# Fitting a nanobody to a macro domain surface

A surface that mixes nonpolar and charged side chains poses two problems at once. A binder has to cover the nonpolar groups closely, yet leave the neighbouring charges with either water or a suitable partner. The site studied here, on a macro domain-containing protein, was of this kind: leucine, isoleucine, valine and phenylalanine lay among glutamates and basic residues, across helices and strands. All structures and all changes in binding were predicted by computation, and none was confirmed by measurement.

Target sequence: MMKHQLGRFTIELAKGDITGLRVDAIVNAANTQLILGSGVAGAIRQRGGPSIQMECNKLAPINTGEAVITGGGSLLASFVLHAVGPIYHQYEPHKAEELLEDAVLNSLNFIRLNELKSIALPAISAGVYGFPAKKCAEIMMSACFKYIEKYSDPDSDTPVKIILCLYDQNMYDIFQKAFEWEIEKRK

Starting nanobody (VHH): DVQLVESGGGLVQPGGSLRLSCAASGDTFGINLMGWYRQAPGKQRELVATIVGESSTSYADSVKGRFTISRDNAKNTVYLQMNSLRPEDTAVYYCNAAKNGVQYRDDQYWGQGTLVTVSS

Modelled complex:
């Protein structure tokens, strides 16, 4: 099991269906219209029920790079964080990387805003949105490390777990390499 | 811009009840996370309760079972029903609202606060 701890934060990898995790919040790989279509979003709609889409309809549209919170309906997670990553080919590569980082950091910001104790993220933009898988993993892992380094406060000891939940072994292995690199850079 | 106005504070005996209200006005589109914080004399401000959407609630352990947060979407108003009040609940209570965030932005809005005093 791949994990890293800094202060009260733990980052770890998991493989499987993110909608089956018992965590405070899961991240949806959302579109700007917040329509729960397919992939992670479709699983959220199916398992969470119609209330999530109804909340989304009141919040849409949001910009690429942004994130918003809704309740979790009948999911095991109490909340859903709808984060909009870039459609890779719509942007210059550096801008796409910035927008992906923004989507991750804006999702993680809700740890502070709603005092979450656990959050799980899928690979954002790596599917039909076309973000190259290796670079996606590099950006997302870097953002998670950046977040915990910024908010590792010795005055707070409430444990917080950040889980990257990858659907299949191929994505898990790609994220593991990026994770190992982030750890290596800090030695 | 968003304005939050609290009301309903006051003096109450231990074991009593109060209901706080927070009315939101202005550019309220996109606000889905609201909550109550409190600050007792000489202490840091602490989260009391949050509500996301209409019914997704969370509570600090110290108030669980005694306080209930609720929302009236038609009035853009959030309530905090406080029952079985104790002297340690004495604090200024602040309403809070959050919008979506872009990196490095904390789009939080705060009310001016309402004082709750629990004393014999």
């Amino acid at each position: 099991m791949m994990k890293h701890q800094l202060g009260r934060f733990t980052i770890e990898l998991a493989k499987g269906d993110i909608t089956g995790l018992r965590v405070d919040a899961i991240v949806n790989a959302a579109n700007t219209q917040l329509i729960l279509g397919s992939g992670v979003a479709g699983a959220i709609r199916q398992r969470g029920g119609p209330s999530i889409q109804m909340e989304c309809n009141k919040l849409a549209p949001i910009n690429t790079g942004e994130a918003v919170i809704t309740g979790g309906g009948s999911l095991l997670a109490s909340f859903v964080l709808h984060a909009v990553g870039p459609i890779y080919h719509q942007y210059e590569p550096h801008k796409a990387e910035e927008l992906l980082e923004d989507a991750v950091l804006n999702s993680l910001n809700f740890i502070r805003l709603n005092e979450l104790k656990s959050i799980a993220l899928p690979a954002i933009s790596a599917g039909v949105y076309g973000f190259p898988a290796k670079k996606c993993a590099e950006i997302m892992m870097s953002a998670c490390f950046k977040y915990i380094e910024k908010y590792s406060d010795p005055d707070s000891d409430t444990p917080v777990k950040i889980i990257l939940c990858l659907y299949d072994q191929n994505m898990y292995d790609i994220f593991q390499k990026a994770f190992e690199w982030e750890i290596e850079k800090r030695k | 811009d968003v304005q939050l106005v609290e009301s309903g504070g006051g003096l109450v005996q231990p074991g009593g009840s109060l209901r706080l209200s927070c009315a939101a006005s202005g550019d309220t589109f996109g606000i889905n996370l609201m909550g109550w914080y409190r600050q007792a004399p000489g202490k840091q401000r602490e989260l009391v309760a949050t509500i996301v959407g209409e019914s997704s609630t969370s509570y600090a352990d110290s108030v669980k079972g005694r306080f209930t947060i609720s929302r009236d979407n038609a009035k853009n108003t959030v309530y905090l029903q406080m029952n079985s009040l104790r002297p340690e609940d004495t604090a200024v209570y602040y309403c809070n609202a959050a919008k979506n965030g872009v990196q490095y932005r904390d789009d939080q809005y705060w009310g001016q606060g309402t004082l709750v005093t629990v004393s014999s």

Residues are numbered sequentially along each chain, not by an antibody scheme. Each variant was made from, and compared with, the best design up to that point, called the parent.

## 1. N32D and D106E

The variant carrying N32D in CDR1 and D106E in CDR3 was predicted to engage the target far less strongly than the parent did. Binder N32 had hydrogen-bonded to target E55 and the I69 backbone while resting against L59. Binder D106 had formed a hydrogen bond with target N109 and a salt bridge with R112. The variant had no reliable bound structure. An aspartate beside target E55 may have been repelled, but the two swaps could not be separated.

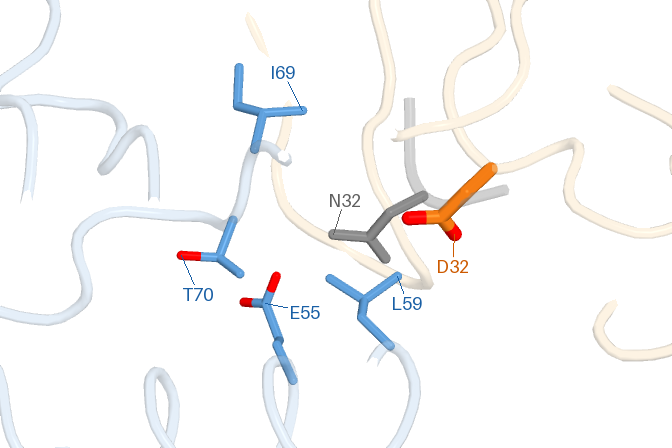
N32D beside target E55, L59, I69 and T70, with the old side chain in gray, the new one in orange and target residues in blue. Dashes in these pictures mark polar contacts in a single prediction; the discussion ignores those that don't recur across predictions.

## 2. G30D and A98D

Taken together, G30D in CDR1 and A98D in CDR3 appeared to disfavor predicted binding strongly. Binder G30 had grazed target L59, and binder A98 had lain against target L113. No dependable docking emerged. Each swap put a carboxylate near a leucine, which cannot replace the water a charge sheds on burial, so either could have been responsible.

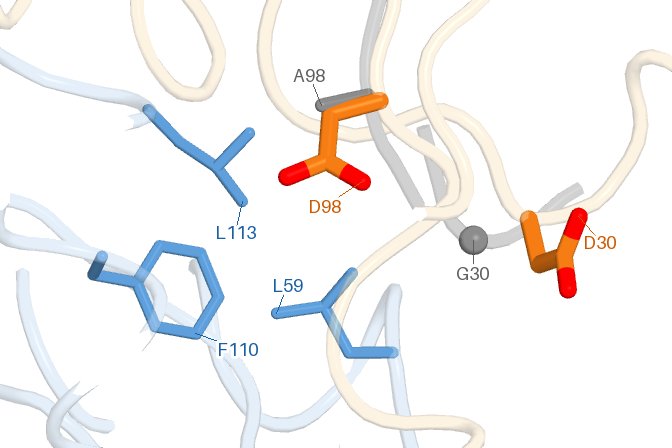
A98D and G30D with target L59, F110 and L113.

## 3. A98K

A98K made predicted binding weaker. The lysine still touched target L113, as the alanine had, but binder Q108 lost its contact with that leucine. Hydrogen bonds from binder N32 to target E55 and from the binder G101 backbone to target N106 also disappeared. A long, charged side chain probably fitted this nonpolar spot poorly and disturbed its neighbours.

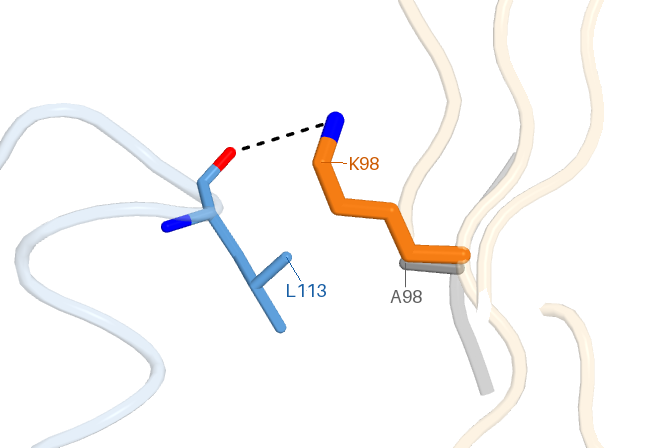
A98K next to target L113.

## 4. N100D

In the model, N100D rendered the binder far less potent at binding than the parent. In CDR3, N100 had hydrogen-bonded to target E66 and leaned on V68, whereas the variant could not be placed with confidence. Aspartate has nearly the shape of asparagine, but replaces a hydrogen-bond donor with a negative charge. Repulsion from target E66 was a likely cause.

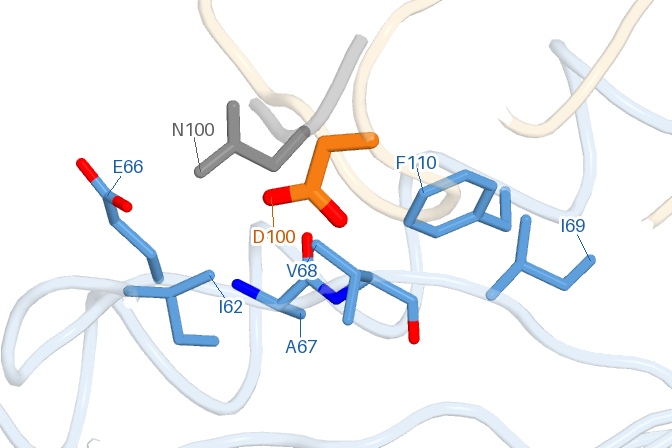
The N100D variant laid onto the parent's pose, near target I62, E66, A67, V68, I69 and F110.

## 5. K99L

The K99L variant was computed to engage the target less strongly than the parent did. Neither lysine nor leucine at this CDR3 position touched the target consistently, so the contacts did not explain the loss.

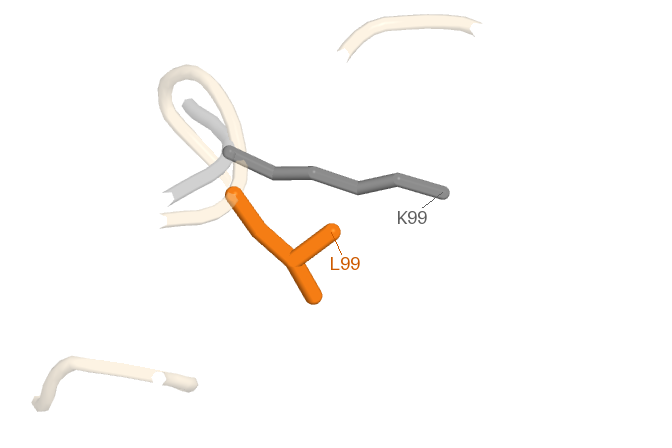
K99L, with no target residue close enough to be drawn.

## 6. A98V

Taken on its own, A98V appeared to favor predicted binding, and this variant became the parent. Valine met target L113 just as alanine had, but with two more methyl groups. It probably covered the leucine more fully, without the charge or length of lysine.

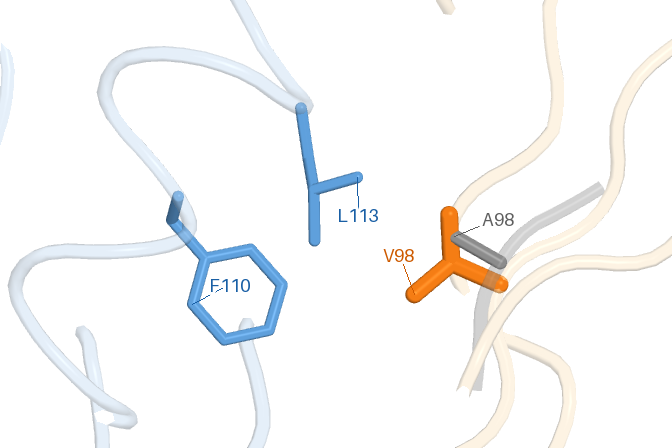
A98V beside target F110 and L113.

## 7. D107V

D107V left predicted binding about the same and was not kept. Neither side chain at this CDR3 position made a lasting contact with the target. A nonpolar group presumably gained little with nothing to pack against.

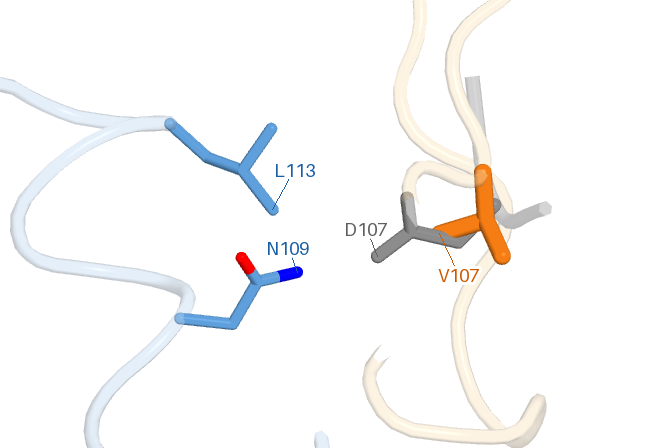
D107V with target N109 and L113.

## 8. N32D and G101A

Combining N32D with G101A in CDR3 rendered the binder far less potent than the parent in the prediction. Binder D32 kept the hydrogen bond to the target I69 backbone and lay against L59, V68 and I69, but lacked asparagine's bond to E55. Binder G101 had only skimmed target E66 and N106, while the alanine pressed on F110. Binder L33 lost its contact with target L113.

Both variants containing N32D had fared badly, consistent with repulsion from target E55. The swap was never tested alone, however, and the added methyl at binder position 101 might also have shifted the loop.

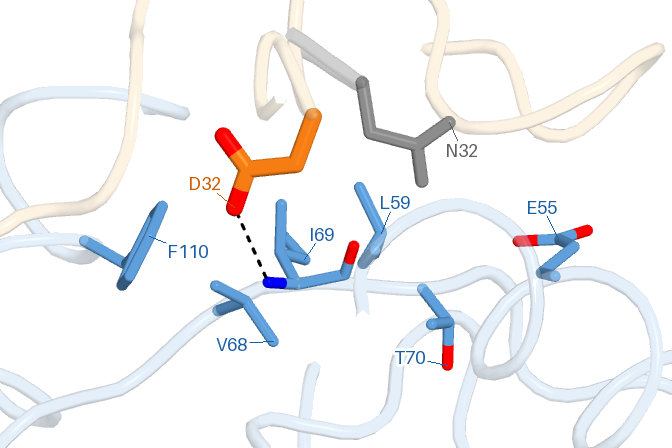
N32D among target E55, L59, V68, I69, T70 and F110.

## 9. L33R

L33R made predicted binding much weaker. In CDR1, L33 had nestled against target F110, L113 and N114, and with arginine no credible complex was obtained. This largely nonpolar patch probably offered neither room nor a countercharge for a guanidinium group.

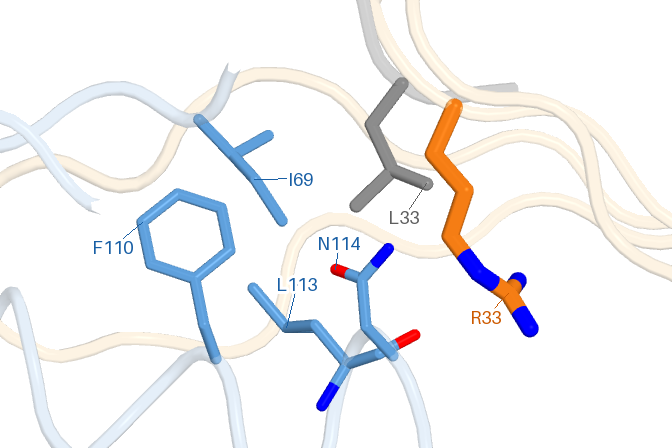
L33R facing target I69, F110, L113 and N114.

## 10. S56W

The S56W variant was predicted to engage the target less strongly than the parent did. The CDR2 serine had sat against target F79. Tryptophan instead lay along target G71, G72, G73 and S78 and hydrogen-bonded to E55, while binder N32 lost its own bond to E55. The large ring seemed to trade existing contacts for less useful ones.

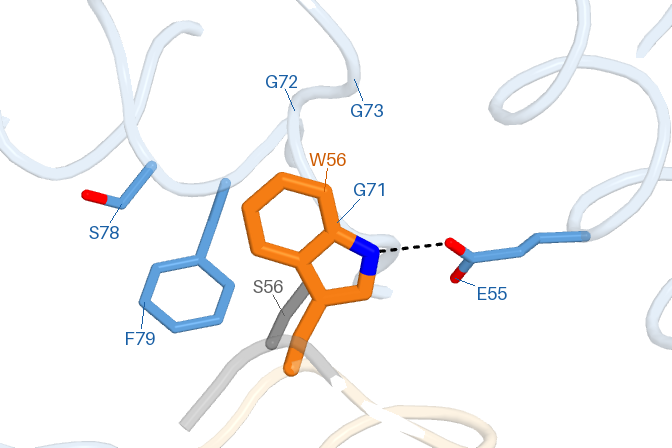
S56W with target E55, G71, G72, G73, S78 and F79.

## 11. S58H and D107N

Taken together, S58H in CDR2 and D107N in CDR3 appeared to favor predicted binding, and both passed into the new parent. Binder S58 had made no persistent contact, but histidine reached target E115, packing against it and forming a hydrogen bond. Binder position 107 still had no stable partner, and binder L33 lost its contact with target N114. An imidazole can donate a hydrogen bond to a carboxylate, making histidine the more visible explanation, although neither swap was isolated.

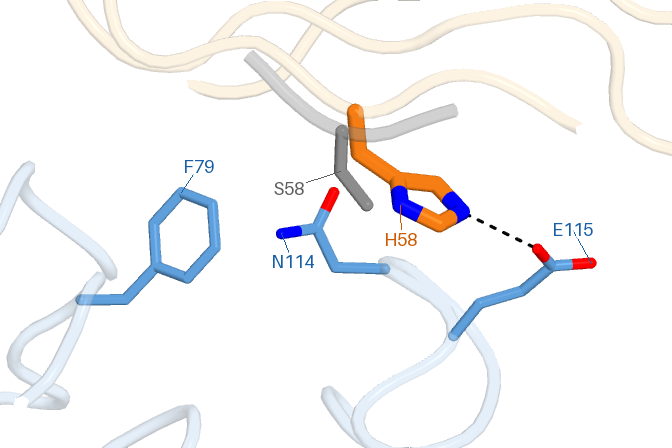
S58H near target F79, N114 and E115.

## 12. L33V and V102L

L33V, paired with V102L in CDR3, rendered the modelled binder far less potent than the parent. Binder L33 had been in contact with target I69, F110 and L113. Binder V102 had rested on target E66, its backbone hydrogen-bonded to N106. No trustworthy arrangement was found for the variant. Both swaps preserved nonpolar character, which pointed to shape: valine may have fallen short of the patch, leucine may have crowded the loop, or both.

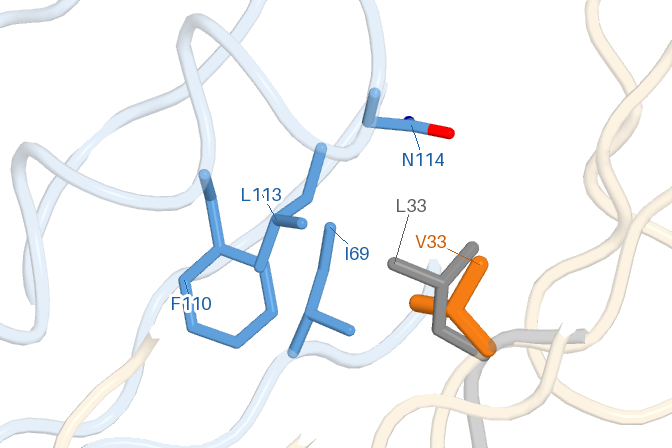
The L33V-containing variant laid onto the parent's pose, near target I69, F110, L113 and N114.

## 13. D106E

The D106E variant was computed to engage the target about as strongly as the parent did, and was not adopted. In this parent, binder D106 no longer held its original contacts with target N109 and R112, and glutamate made no regular contact either. The tolerance cast further suspicion on N32D in the first variant, though the parent then had been different.

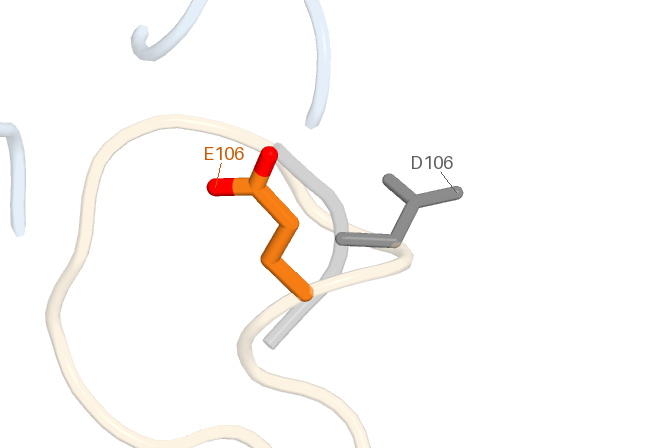
D106E with the parent laid onto the variant's pose and no target residue close enough to be drawn.

## 14. N100A

Taken on its own, N100A appeared to favor predicted binding, and it was carried forward. By this stage binder N100 packed against target V68 without its earlier hydrogen bond to E66. Alanine only brushed target I62, E66, A67 and V68, but binder N32 gained contacts with target V68 and I69, and framework residue L47 gained one with target N114. Removing the amide may have let the surfaces settle closer, without introducing a charge as aspartate had.

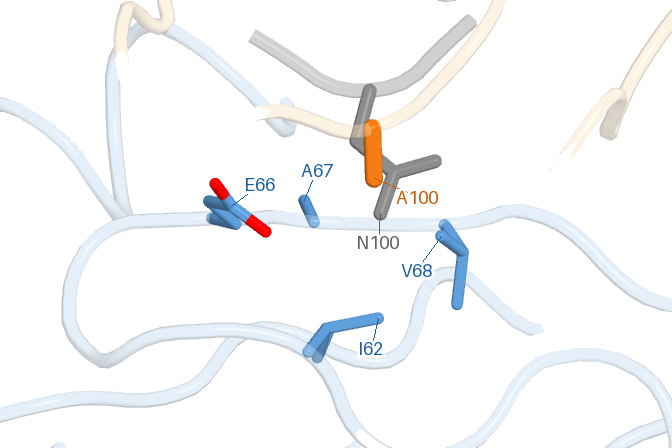
N100A beside target I62, E66, A67 and V68.

## 15. V98E

V98E made predicted binding much weaker, and the parent was retained. Glutamate lay against target F110 as well as L113, the residue valine had touched, and binder Y104 gained a hydrogen bond to target K150. These additions probably could not repay the cost of holding a carboxylate against nonpolar side chains, in keeping with the other charged residues tried here.

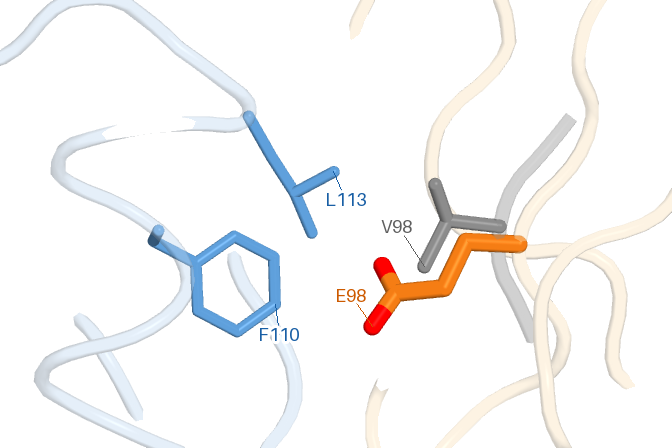
V98E against target F110 and L113.

## The resulting design

The best design carried S58H, A98V, N100A and D107N. It had a confidently modelled interface and was predicted to bind far better than the starting nanobody.

Final sequence: DVQLVESGGGLVQPGGSLRLSCAASGDTFGINLMGWYRQAPGKQRELVATIVGESSTHYADSVKGRFTISRDNAKNTVYLQMNSLRPEDTAVYYCNAVKAGVQYRDNQYWGQGTLVTVSS

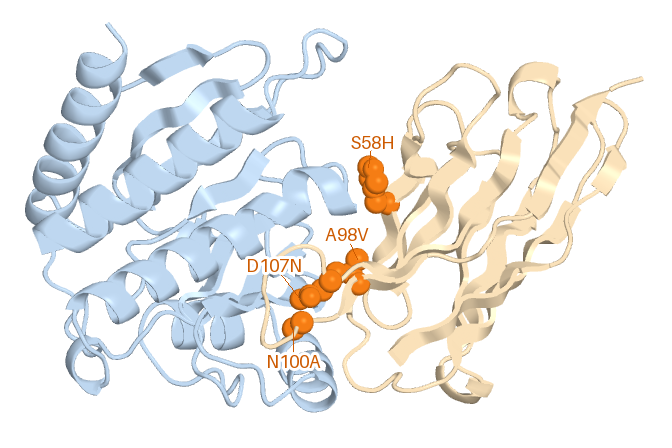
The whole final complex, with the target in pale blue, the binder in pale orange and side chains that differ from the start as orange spheres.

## What the predictions favored at this site

The predictions favored well-fitted nonpolar side chains over target F110 and L113: leucine at binder position 33 and valine at 98. Binder Q108 also covered target L113, Y104 lay on target L105 and N106, and V52 covered target I69, T70 and F79, although these three binder positions were never varied.

Polar groups suited places where they had partners. Binder N32 hydrogen-bonded to the target I69 backbone while packing on L59, V68 and I69. Binder T50 bonded to target N114, E54 paired with target K58, and H58 bonded to target E115, with binder L47 packing alongside. Near target E66 and V68, small, neutral alanine was preferred at binder position 100.

The predictions argued against charge at binder positions 33 and 98, aspartate at 100 and probably at 32, tryptophan at 56 and, for reasons the contacts did not reveal, leucine at 99. Single swaps at binder positions 106 and 107 mattered little. Overall, they favored compact, uncharged side chains on the nonpolar patches, with acids kept away from the target's glutamates.